HypA is a maturation factor that helps deliver nickel to hydrogenases. The target here was an alphaproteobacterial HypA, or possibly one domain of it. Its site comprised a largely hydrophobic helical face, bordered by charged residues, and the exposed edge of a β-sheet near the C-terminus.

Target sequence: MHEITITCALMRVVNEEVLRRGGGKVSEITMTIGGLQGIEPRVLESSFNLLAEDTNMAGALLKINRRPVRVFCRDCEDERVADHRFRCGSCQGSDVSVLPSQGMTVDEIVVCA

Starting 90-residue minibinder: MKEEKRDKGKERIKIRGLLEEELEKFDPYFEEFRFLDKLFEIYEELSKKGSDSEADAELARALREELRQEFKKFMNEFFKKEDEERKKKQ

Here is the predicted structure of the unmutated complex.
Amino acid sequence: MHEITITCALMRVVNEEVLRRGGGKVSEITMTIGGLQGIEPRVLESSFNLLAEDTNMAGALLKINRRPVRVFCRDCEDERVADHRFRCGSCQGSDVSVLPSQGMTVDEIVVCA
Amino acid sequence: MKEEKRDKGKERIKIRGLLEEELEKFDPYFEEFRFLDKLFEIYEELSKKGSDSEADAELARALREELRQEFKKFMNEFFKKEDEERKKKQ
């Protein structure tokens, strides 16, 4: 469980961008987490809301997307998006190898002047 | 590359931020973050129990404030060290 750690990194990345632009209050943050990460979005939102109090991010909406899990499907002989049971999303076969996933990203923010 | 949309004083800003790069800066502080993440876990559990127990709700409120204070102290120290390291490289 690393919700505080992830929240800290998130807030630093966002704050650096806000400072580069001369300051401002953040009203929205959009991020993407890995498809296989054992991070519950609701818990991460709780961590953010708690730590963002009394900052320029207080009350900001945290939108969390989960990155699709990509696999190499041996039956399709191609890359596919896996379904929620980690089967090929095209043929529902289980003969798949999980491909390396991209990490967590901060995608965009909305800043009020 | 940045894209901005203006809507009565609001700006939508695209960021190309990989959180793993920022998280790597925390590696020297693994024990501090482990402690904070543990406190948060306890807080979340007490908050669930607090709907059925005022004693647990009171503990959750106290732990919430302790967690916030410990986090603020750590972040102030971390930012201070980061500034000093940047100055040494310049």

All structures and outcomes below were computed rather than measured, and real binding may differ. Swaps always refer to the binder, and residues of HypA are marked as the target's.

## Mutant 1

The predicted affinity of E4A/K14L/L23V/F71L came out behind that of the starting design. In the binder's second helix, V23 touched target I6 instead of T5 and A9, while in the fourth, L71 traded target C8 for I4. The smaller side chains may have filled the helical face less well. L14 leaned on target E108, and position 4 stayed clear of the interface.

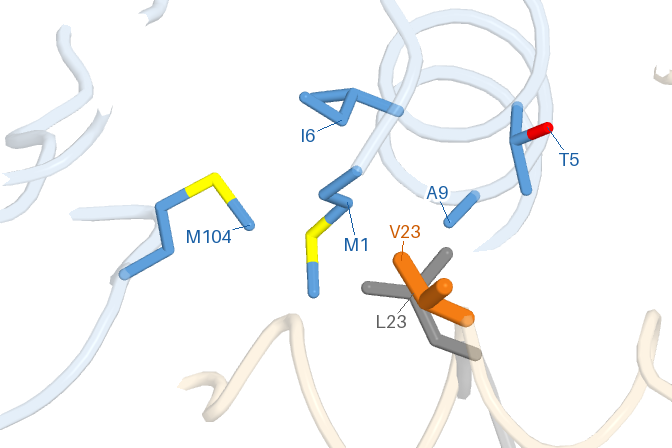
L23V near target T5, I6 and A9, with the old side chain gray, the new one orange and target residues blue. Here and below, any dashes link polar atoms that lie close in one sampled model; the description keeps to bonds found in a majority of the models.

## Mutant 2

Edited by R12A/I13T/Y43H/R68A, the binder was predicted to bind less strongly. The alanines removed salt bridges from strand residue 12 to target E28 and E108, and from helix residue 68 to target E53 and D54. T13 gained a hydrogen bond to target R21 but lost side-chain contact with I109 and V111, and H43 only grazed target L50. Any of these losses could have contributed.

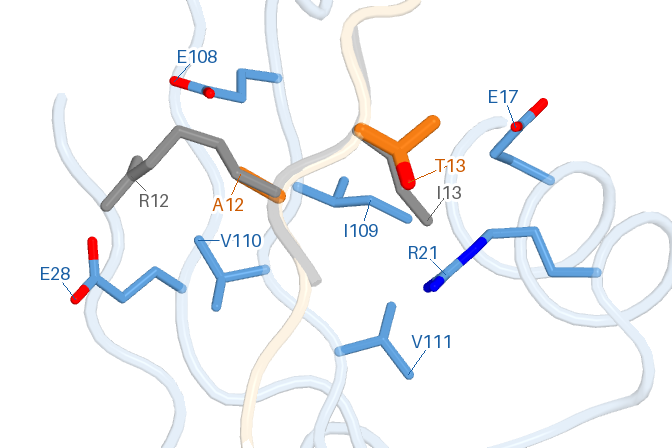
I13T and R12A with target R21, E28, E108 and I109.

## Mutant 3

Of the starting design and E3V/K14R/R68K, neither was the better predicted binder. K68, still long and positive, preserved the salt bridges to target E53 and D54. Positions 3 and 14 had little or no contact before or after, and the swaps were not kept.

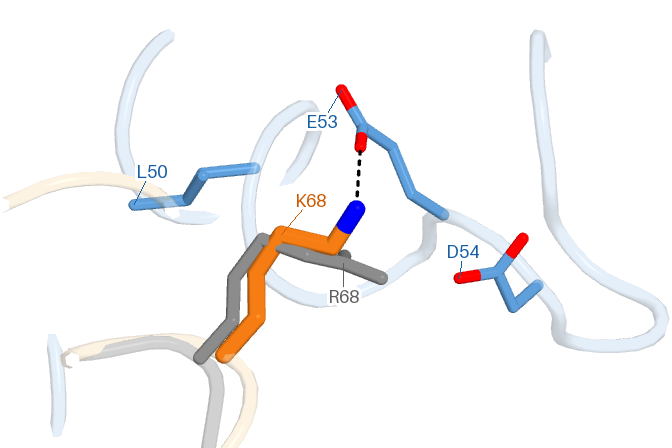
R68K beside target L50, E53 and D54.

## Mutant 4

G9N/G17A/E22M boosted predicted binding and became the best design so far. In the second helix, M22 kept the glutamate's contacts with target A9, R12 and V13, giving up a salt bridge to R12 but escaping the like charge of target E16. Methionine plausibly suited this partly hydrophobic patch, although its effect was not isolated. N9 and A17 retained backbone hydrogen bonds to target A113 and V106, respectively.

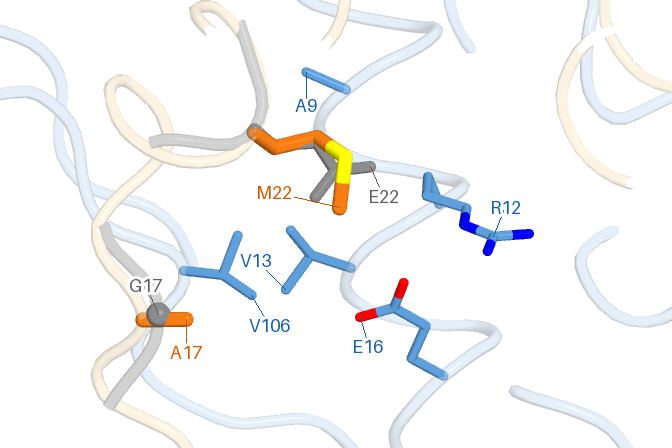
E22M and G17A with target A9, R12, V13, E16 and V106.

## Mutant 5

In predicted affinity, K25R/D37E came out even with the best design so far and was not kept. E37, in the third helix, reproduced the aspartate's hydrogen bonds to the backbone of target E3, I4 and T5. Either acid could apparently cap the start of this target helix, where backbone NH groups lie exposed. R25 approached the like charge of target R12.

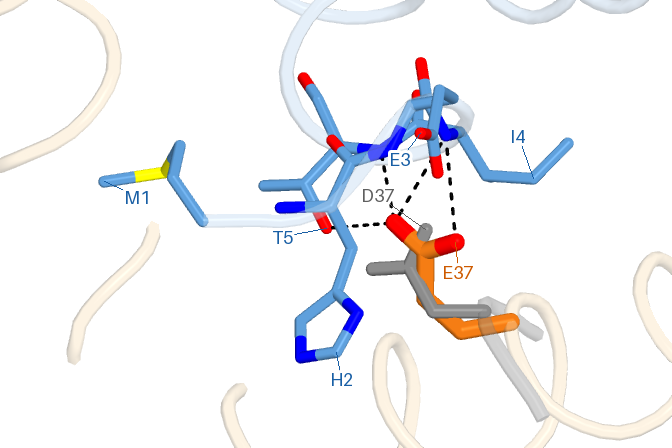
D37E at target H2, E3, I4 and T5.

## Mutant 6

With L19M/Y43F/R68M, the binder was expected to hold the target less strongly. M19, in the second helix, exchanged target V13 for I6 and L10, and F43 stayed against target L50. M68 remained near L50 but lost the salt bridges to target E53 and D54. Since lysine had been tolerated there, the missing charge was a plausible cause.

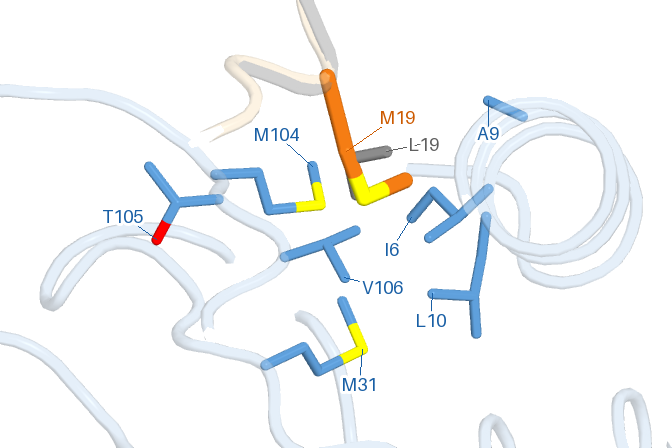
L19M among target I6, A9, L10, M104 and V106.

## Mutant 7

Between the best design so far and N9I/E20D/F33V, the prediction favored the former. I9 lost the backbone hydrogen bond to target A113. D20, perhaps too short, no longer bonded to the backbone of target M104, and V33 kept target T5 but not C8. Binder D37 also lost part of its helix cap, so the interface loosened in several places.

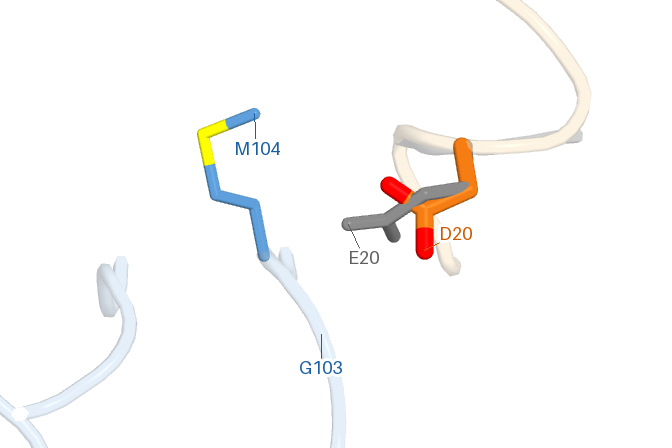
E20D beside target G103 and M104.

## Mutant 8

L23F/F26Y reduced predicted binding. Both second-helix swaps added contacts: F23 reached target I6 and M104, and Y26 hydrogen-bonded to the backbone of target A9. Binder F71, however, lost target C8 and M11 while gaining I4. The extra bulk may have disturbed the fit of neighboring helices.

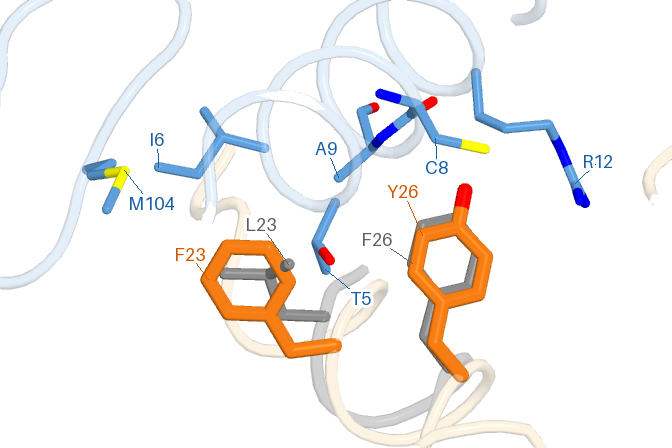
L23F and F26Y against target T5, I6, C8, A9 and M104.

## Mutant 9

The computed affinity of K10V/R12I/D37T fell behind that of the best design so far. On the first strand, V10 merely brushed target V110 and C112, and I12 could not form salt bridges with target E28 and E108. T37 touched only target H2, abandoning the helix cap. Both the strand and the cap had thus lost charged partners, and their effects could not be separated.

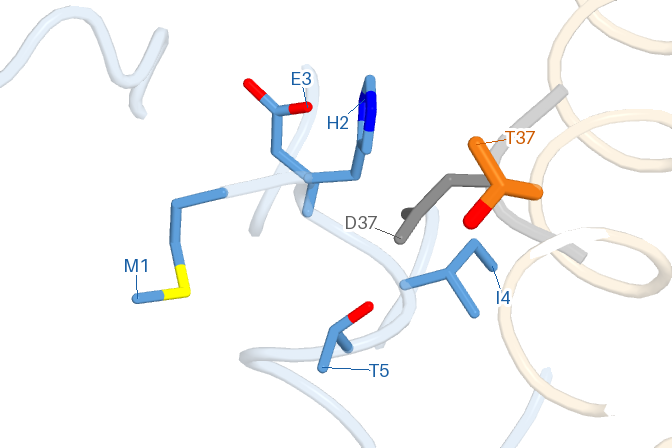
D37T near target H2, E3, I4 and T5.

## Mutant 10

Carrying D37E/F79D, the binder was predicted to bind more strongly, and it became the best design so far. E37 again preserved the cap. In the fourth helix, D79 replaced an aromatic contact with target R12 by a salt bridge. Because D37E had brought no gain alongside K25R, this charge pairing was the likelier source of the improvement.

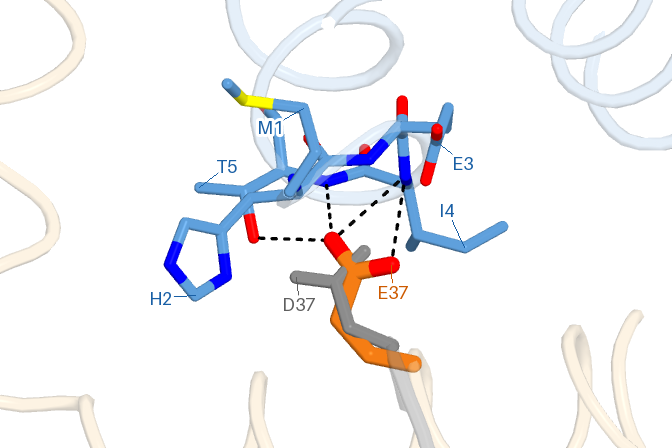
D37E with target H2, E3, I4 and T5.

## Mutant 11

Of the best design so far and E11L/K72P, the former was by far the better predicted binder. L11 kept its backbone pairing with target V111 but lost a salt bridge to target R21. P72 lost the salt bridge to target D54 and placed a proline within the fourth helix. Distortion of that helix could have accounted for so large a drop.

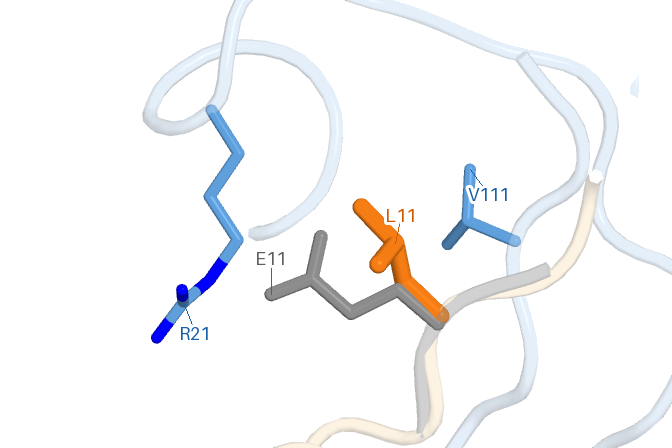
E11L near target R21 and V111.

## Mutant 12

E11S/I13V/R16G/L36M improved predicted binding and became the best design so far. Strand residues S11, V13 and G16 kept their backbone bonds to the target's sheet edge, although V13 made fewer side-chain contacts. M36 stayed against target I4, which binder L67 now also reached. These contacts did not clearly explain the gain. S11 also lacked the salt bridge to target R21, which pointed to the proline as the previous mutant's main problem.

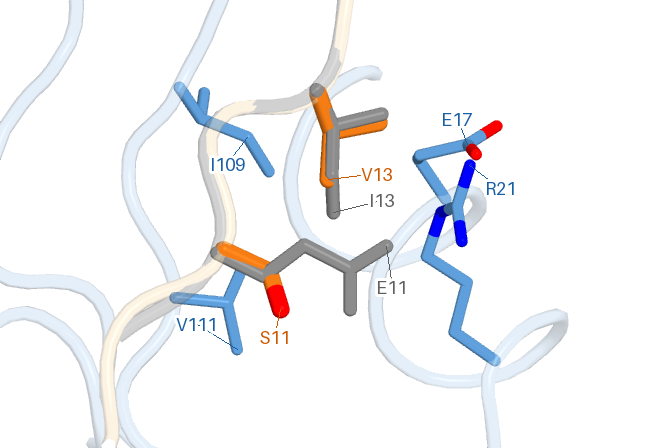
I13V and E11S with target E17, R21, I109 and V111.

## Mutant 13

In modelled affinity, E37D/F40E/E44Q came out far behind the best design so far. F40, in the third helix, had nestled among target I4, V43, S46, S47 and L50, whereas E40 only skimmed target H2. The pose shifted, D37 lost the cap, and Q44 lacked the hydrogen bond to target S46. Aspartate had served at position 37 before, so a charge in place of the aromatic ring was the likeliest cause.

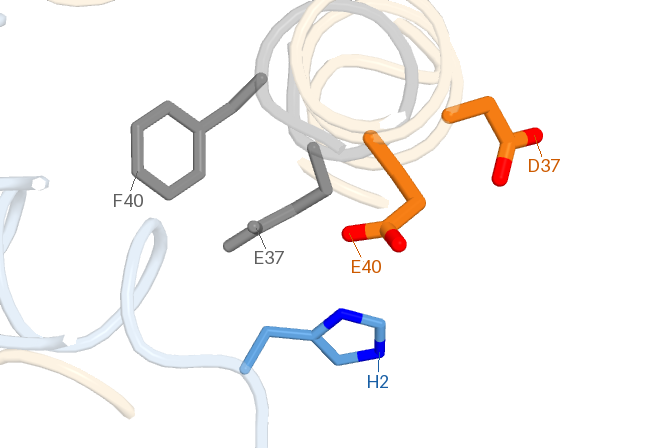
F40E and E37D near target H2, with the old binder laid onto the new pose.

## Mutant 14

Edited by L19K/F40N, the binder was expected to bind far less strongly. L19 had sat among target A9, L10, V13, M104 and V106, but K19 made no lasting contact, and the adjacent strand pairing was rearranged. N40 scarcely reached target S46, S47 and L50. Polar side chains appeared ill suited to these hydrophobic pockets, though neither swap was tested alone.

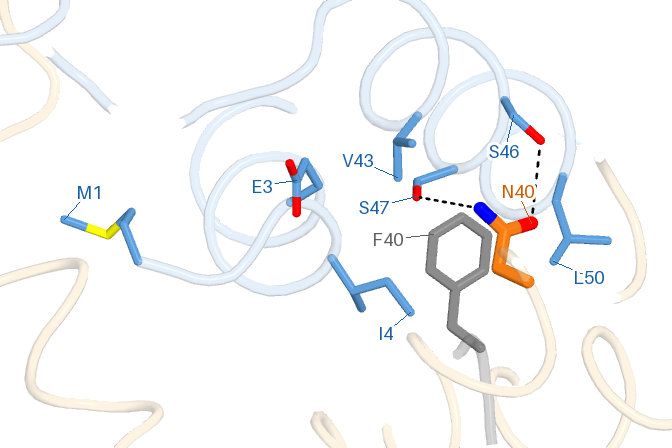
F40N facing target I4, V43, S46, S47 and L50.

## Mutant 15

Between the best design so far and F26A/F40S/E44D/R64I, the prediction strongly favored the former. A26 lost target C8 and A9, S40 retained only target I4, and D44 no longer bonded to target S46, while I64 still met target L50. The pose moved and the E37 cap loosened, probably because removing the aromatic rings left the helical face poorly filled.

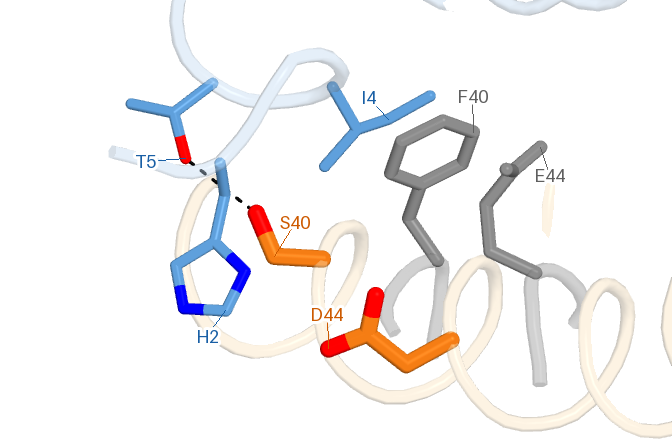
F40S and E44D near target H2, I4 and T5, with the old binder laid onto the new pose.

## Mutant 16

L18R/R68K left predicted binding about as it was and was not kept. R18, on the second strand, traded contact with target G103 for a hydrogen bond to the backbone of target Q102. K68 lost touch with target L50 but held the salt bridges to E53 and D54, again suggesting that charge mattered most there.

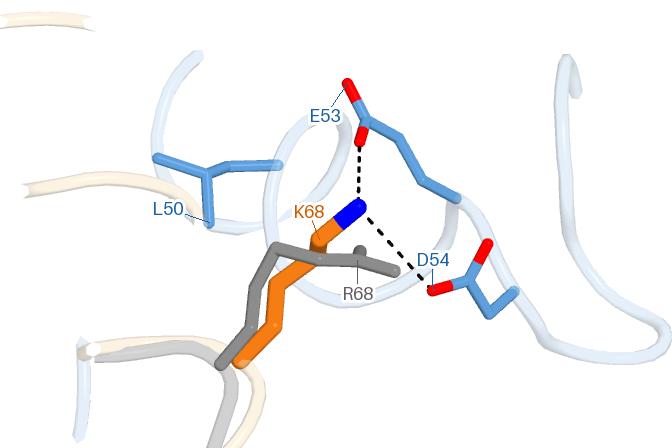
R68K with target L50, E53 and D54.

## Mutant 17

The predicted affinity of E3V/L18R came out level with that of the best design so far, which was retained. R18 again bonded to the backbone of target Q102 with no evident benefit, and loop position 3 remained away from the target.

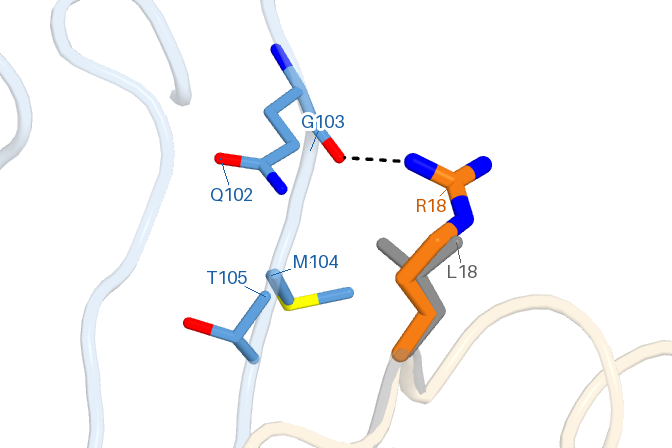
L18R beside target Q102, G103 and M104.

## What the predictions favored

The best design overall was mutant 12, which combined G9N/G17A/E22M, D37E/F79D and E11S/I13V/R16G/L36M. It was predicted to bind far better than the starting design, with a confidently modelled interface.

Final sequence: MKEEKRDKNKSRVKIGALLEEMLEKFDPYFEEFRFMEKLFEIYEELSKKGSDSEADAELARALREELRQEFKKFMNEFDKKEDEERKKKQ

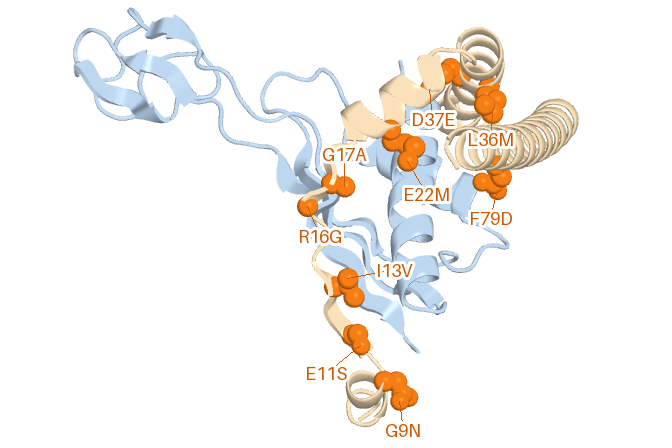
The final complex, with the target pale blue, the binder pale orange and side chains that differ from the start as orange spheres.

The predictions favored a binder that paired its backbone, across positions 9 to 19, with the target's sheet edge while filling the helical face with hydrophobic side chains. Binder F40 and L19 appeared central, supported by M22, L23, F26, F33 and F71. Around this core, the favored designs had an acid at position 37 to cap the target's first helix, E20 reaching the backbone of target M104, and D79 opposite target R12. They also kept binder R12 against target E28 and E108, and arginine at 68, for which lysine could stand in, against target E53 and D54.

Since swaps were always made together, the lessons for single positions remained inferences. The predictions argued against polar residues at binder positions 19 and 40, smaller side chains across the hydrophobic face, added bulk at 23 and 26 together, loss of charge at 12, 37 or 68, and proline within the fourth helix.